# Side-chain swaps in a minibinder against a bacterial plasmid stabilization protein

Target, a bacterial plasmid stabilization protein: MTIKPDKTFLKRAKKLLKRNPVLREVYKNLYGKLSSDPFDSTLHTHALTGDLRGKYACSLTYELRIIFKLSDDTIHLLDIGTHDEVY

Starting binder, 93 residues: SEEEEEEEEGLGEEGRREAIDDAAFRLYNFGIHADVMKALGKPVTLREMEEFARELKREFSRSILRRAVERAKRELRGFGAEDFIEEMERLLQ

A model of the two together, with the target as the first chain:
Amino acid sequence: MTIKPDKTFLKRAKKLLKRNPVLREVYKNLYGKLSSDPFDSTLHTHALTGDLRGKYACSLTYELRIIFKLSDDTIHLLDIGTHDEVY
Amino acid sequence: SEEEEEEEEGLGEEGRREAIDDAAFRLYNFGIHADVMKALGKPVTLREMEEFARELKREFSRSILRRAVERAKRELRGFGAEDFIEEMERLLQ
Repeated sequence: MTIKPDKTFLKRAKKLLKRNPVLREVYKNLYGKLSSDPFDSTLHTHALTGDLRGKYACSLTYELRIIFKLSDDTIHLLDIGTHDEVY
Repeated sequence: SEEEEEEEEGLGEEGRREAIDDAAFRLYNFGIHADVMKALGKPVTLREMEEFARELKREFSRSILRRAVERAKRELRGFGAEDFIEEMERLLQ
């Protein structure tokens, strides 16, 4: 699947990854899993409800989530951060 | 010319640093994408790289992109995307 990050995602991902080389490795691994199957069990992907209906969250780490939506063959990365930052 | 580049950008010192950071991350992120897609047997095409380069040129000045490429080269070293960043350097001039 094709991945297209939006501007909010890029800005927040930049800040998170700039000072954390270990997180960069985790991010690369997650990017590969998302591209292959956004519902891979190791991603812990789940559908969101309420105001975030139509979107999904997956786990980058125990505390960090990536919010995305699906449109045809494209994964749109919308946001990244902790629970309080993205929900 | 330094003055011409600064005028072309229309940015203050803080804005210039943020733009370089943004452009460098765009290059880094697409480099990760390219490496992942190569490993999946669906390598990024020259056409896709050219489109990405055109997108960057619409968003950032030449001077910003030159600095961003230098930064991305350092950050992508060791992640298997060196061929990607070298090709992008050529496309971005």

The site was mostly helical, and the binder laid its second helix across it. Target L10, A13, L17, Y27 and Y31 offered nonpolar and aromatic surface, bordered by the positive charges of K14, K18, R24 and K28. All structures here were modelled, and all binding outcomes predicted from them rather than measured.

## R26F/N29W

Binder R26 and N29 both lay against target L10, and N29 hydrogen-bonded to target Y27. My read on R26F/N29W: a large predicted loss in affinity. The binder could not be placed reliably. Two aromatics may have crowded the interface, but their effects could not be separated.

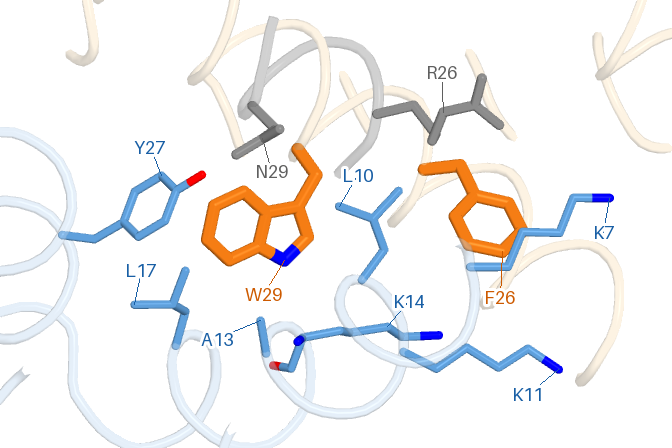
R26F/N29W near target L10, K14 and Y27, with old side chains gray, new ones orange and target residues blue. These views use one predicted model apiece and draw its polar contacts as dashes; only those that persist from model to model count as bonds in the text.

## E18D/R26L

Binder E18 formed a salt bridge with target K14, while R26 leaned on target L10. With E18D/R26L installed, the design was predicted to be far inferior. No dependable pose emerged; both swaps shortened a side chain, so either may have cost reach.

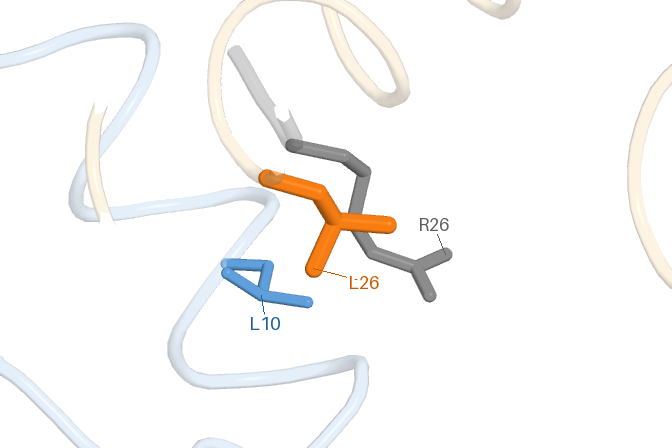
R26L beside target L10.

## D21E

Binder D21 paired with target K18. Carrying D21E, the binder was expected to be much weaker than the running best. Its placement became uncertain even though the charge was kept, and the contacts did not explain why.

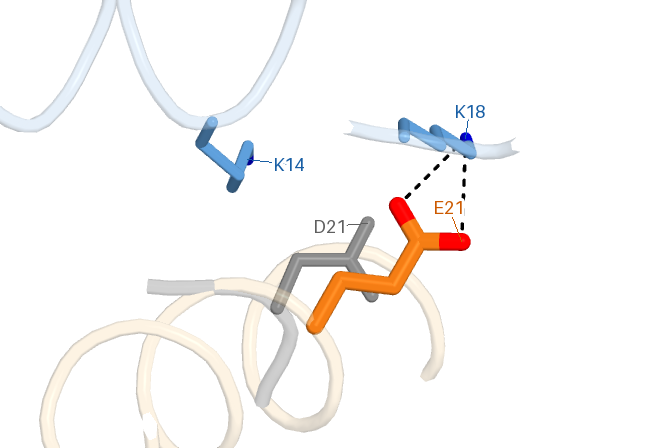
D21E with target K14 and K18.

## D21M

This swap put a neutral side chain in place of the same partner of target K18. The prediction for D21M was a steep drop in affinity. There was no convincing complex, possibly because methionine cannot form the salt bridge.

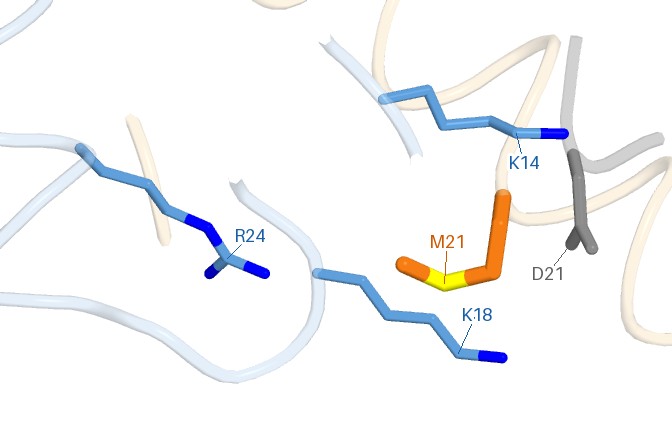
D21M with target K14, K18 and R24.

## F25A

Binder F25 nestled among target L10, A13, K14 and L17. With F25A in place, modelled binding was far poorer. The binder found no clear position, probably because a methyl group cannot cover the patch that the ring had buried.

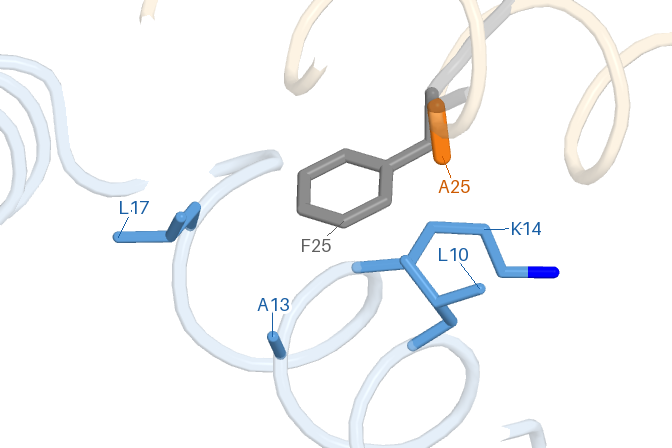
F25A overlaid on the earlier pose, with target L10, A13, K14 and L17.

## Y28R

Binder Y28 rested against target R24. Carrying Y28R, the design was predicted to bind much more weakly than the running best. The pose was unreliable, but repulsion between the two arginines would be a natural explanation.

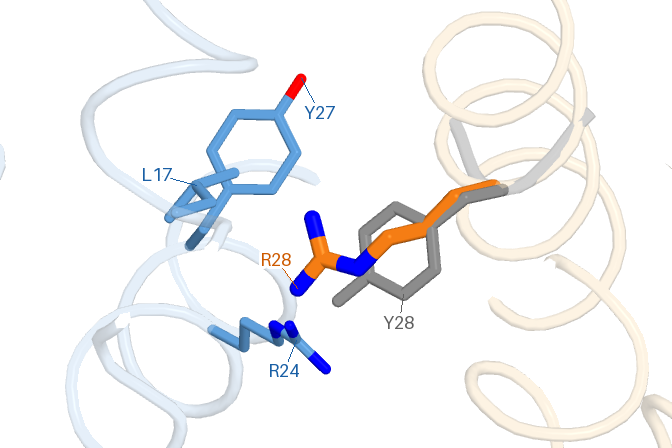
Y28R overlaid on the earlier pose, with target L17, R24 and Y27.

## E18K/E75D

Binder E18 bridged to target K14, and E75, on helix 4, grazed target R24. I read E18K/E75D as a large loss in computed affinity. No trustworthy pose remained. I would suspect the charge reversal opposite K14, although neither swap was tested alone.

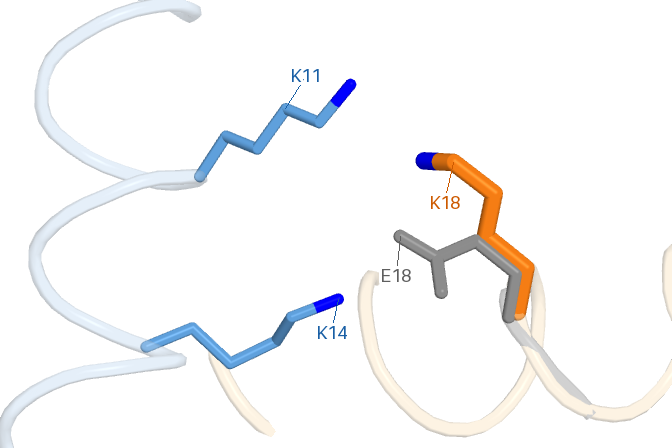
E18K overlaid on the earlier pose, with target K11 and K14.

## I32D

Binder I32 sat against target K28 and Y31. With I32D installed, the model gave a far inferior binder. It could not be docked with confidence. Burying a carboxylate probably cost more than the nearby lysine could repay.

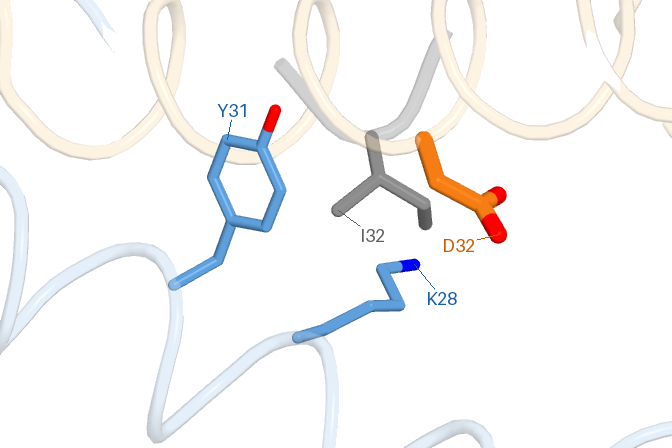
I32D with target K28 and Y31.

## F79E

Binder F79, in a loop, touched target E25 and made a backbone hydrogen bond to target K28. Carrying F79E, the binder was predicted to be stronger than the running best, and the swap was carried forward. E79 kept the hydrogen bond and added a salt bridge to K28, which apparently outweighed having the like charge of target E25 nearby.

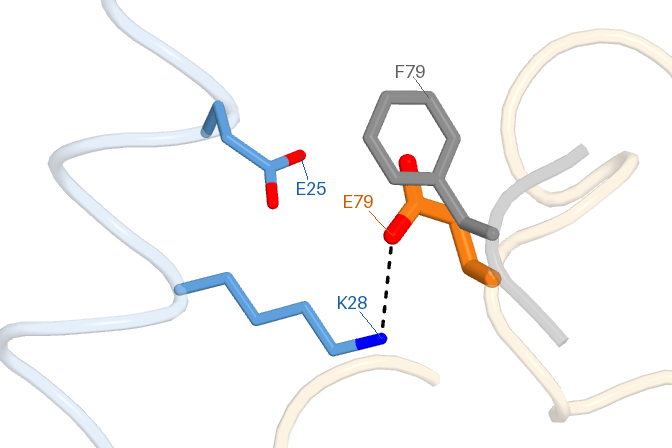
F79E with target E25 and K28.

## F25Y

This swap added a hydroxyl to the binder ring lying on target L10, A13, K14 and L17. My read on F25Y: a large fall in predicted affinity. The complex was no longer well defined. Together with F25A, this suggested that the patch needs a side chain both large and nonpolar.

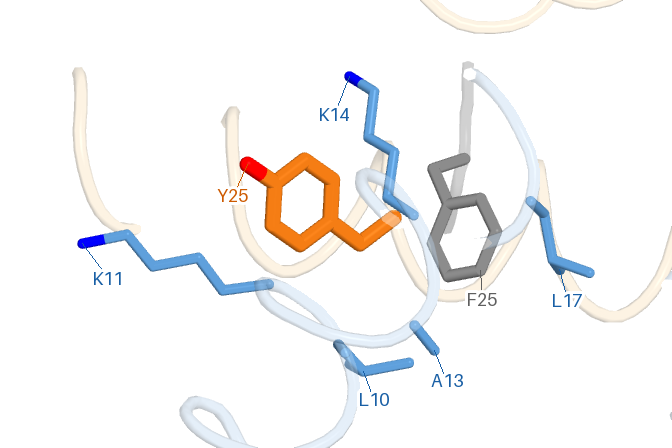
F25Y among target L10, A13, K14 and L17.

## R26V

Binder R26, which lay along target L10, was now changed alone. With R26V installed, the design was computed to be a much poorer binder. Valine only brushed L10, and a new salt bridge from binder E59 to target K7 did not compensate. Arginine's long stem probably mattered, and its charged tip may have too.

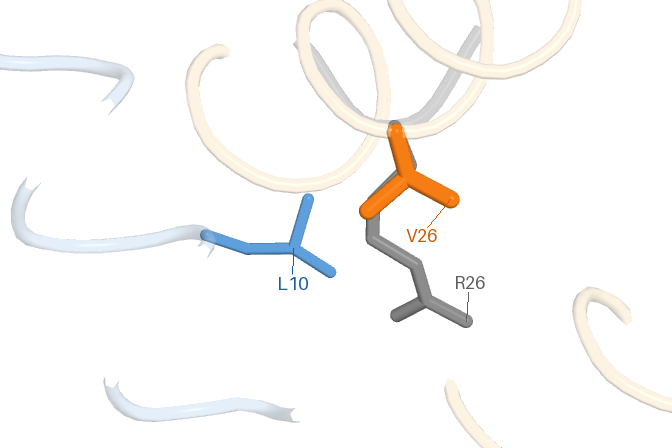
R26V beside target L10.

## V36A

Binder V36 pressed on target Y31 and G32. Carrying V36A, the design was expected to bind more tightly, and it became the running best with F79E retained.

Alanine only skimmed target G32 and S35, while binder N29 gained packing against target Y27 and Y31 and a hydrogen bond to Y31. In exchange, N29 left target L10, binder Y28 left target R24, and binder H33 lost its hydrogen bond to target Y31. A smaller residue opposite the glycine seems to have let the helix settle differently against the tyrosines.

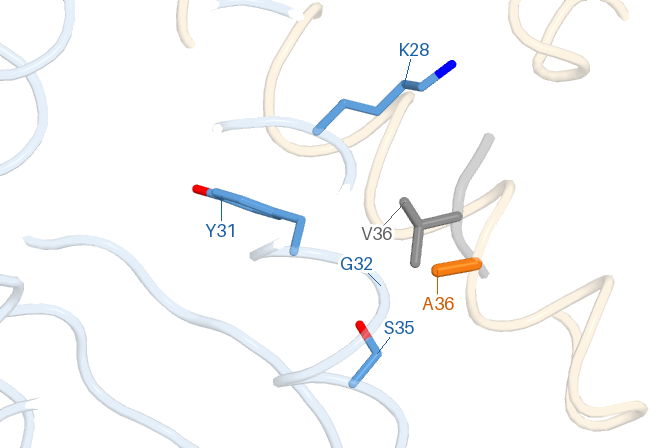
V36A with target Y31, G32 and S35.

## R26Y/L40K

Binder R26 contacted target L10, and binder L40 contacted target S36. The prediction for R26Y/L40K was a loss in affinity. Both contacts survived, and K40 added a hydrogen bond to the S36 backbone, so the contacts neither explained the loss nor singled out a swap.

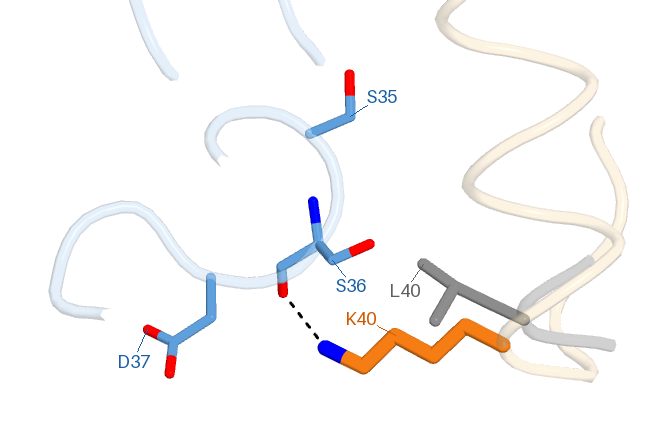
L40K with target S35, S36 and D37.

## D21E/M37R

By now binder D21 only grazed target K14, and binder M37 lightly touched target M1 and S35. With D21E/M37R installed, the design was predicted to be a superior binder, and both swaps were kept.

E21 stayed marginal, while R37 hydrogen-bonded to target T2. Binder N29 regained target L10, and binder H33 lost a hydrogen bond to target S35. The bond to T2 is a plausible contributor, though M37R was never tested alone. D21E may have been tolerated this time because position 21 no longer had a salt bridge to lose.

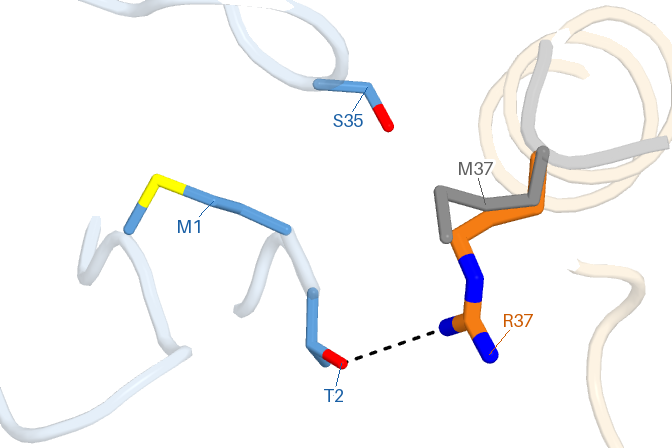
M37R with target M1, T2 and S35.

## R26M/H33V

Binder R26 still met target L10, and H33 was tucked against target T2, I3 and Y31. Carrying R26M/H33V, the binder was modelled as far weaker than the running best. M26 scarcely reached L10, and V33 retained only Y31. Packing thinned in two places, and either could have been responsible.

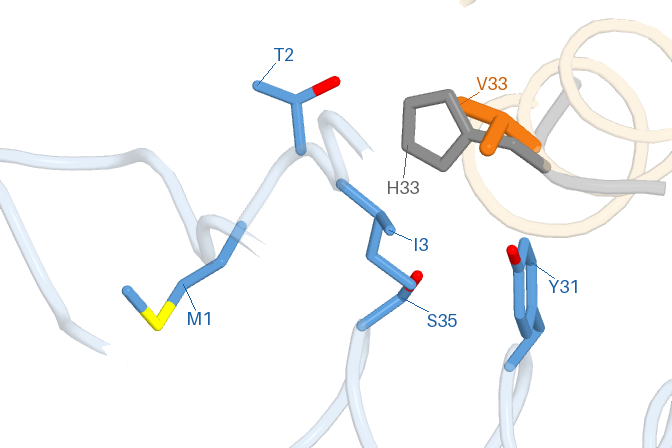
H33V with target T2, I3 and Y31.

## A36V

Binder A36 made only light contact with target Y31, G32 and S35. I read the reversion A36V as a large predicted loss in affinity. Valine bore on G32, binder Y28 lost its packing against target Y27, and binder N29 lost its packing against both target tyrosines. Binder E21 gained a salt bridge to target K18, but the result again suggested that bulk at position 36 props the helix away.

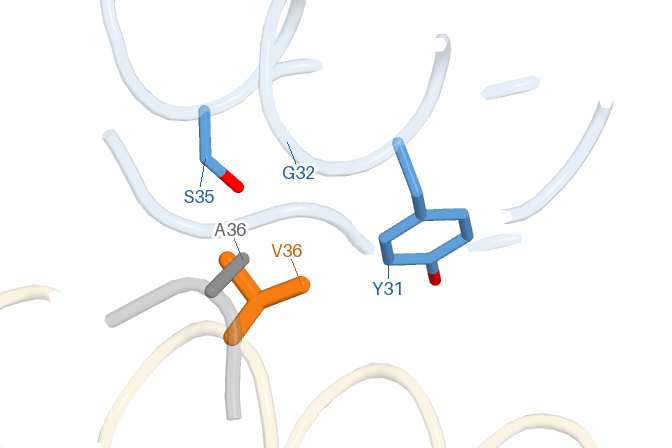
A36V with target Y31, G32 and S35.

## R37Q

Binder R37 hydrogen-bonded to target T2. With R37Q installed, the design was expected to be an inferior binder. Glutamine bonded to the backbone of target M1 instead, and binder E21 paired with target K18, but binder Y28, N29 and I32 all lost packing against target Y27. Arginine's hold on T2 may help to seat the whole helix.

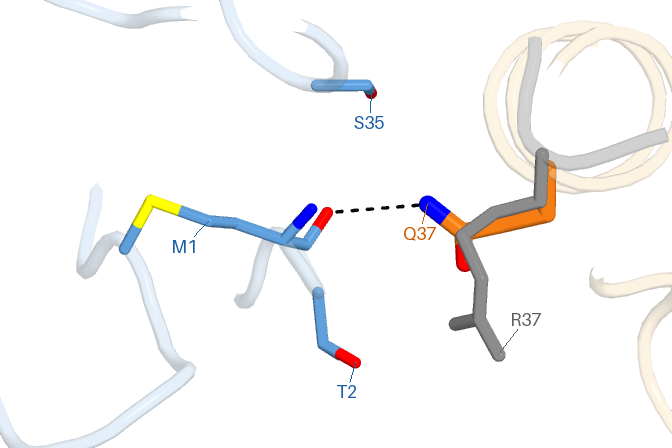
R37Q with target M1, T2 and S35.

## D21E/V36A/M37R/F79E and what the target wants

The best design overall: SEEEEEEEEGLGEEGRREAIEDAAFRLYNFGIHADARKALGKPVTLREMEEFARELKREFSRSILRRAVERAKRELRGEGAEDFIEEMERLLQ

With these four swaps, it was predicted to bind far better than the start, through a confidently modelled interface.

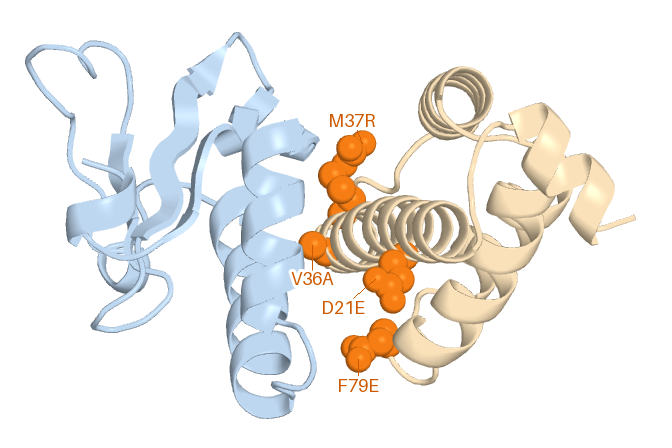
The final complex, with the target pale blue, the binder pale orange and D21E/V36A/M37R/F79E as orange spheres.

The predictions favored a closely seated helix, with phenylalanine at binder position 25 covering target L10, A13, K14 and L17, and a nonpolar isoleucine at 32 against target Y27, K28 and Y31. They preferred a small alanine at 36, opposite target G32, and long arginines at 26 and 37, reaching target L10 and T2. Binder N29 hydrogen-bonded to both target tyrosines, while H33 and L40 added packing, although these three were changed only in pairs.

Around that core, the favored design set acids against lysines: binder D22, E59 and E79 met target K14, K7 and K28, respectively. An extra salt bridge did not rescue designs that lost central packing. The models argued against shrinking or hydroxylating binder F25, putting an acid at 32 or arginine at 28, shortening R26 or R37, and adding bulk at 36.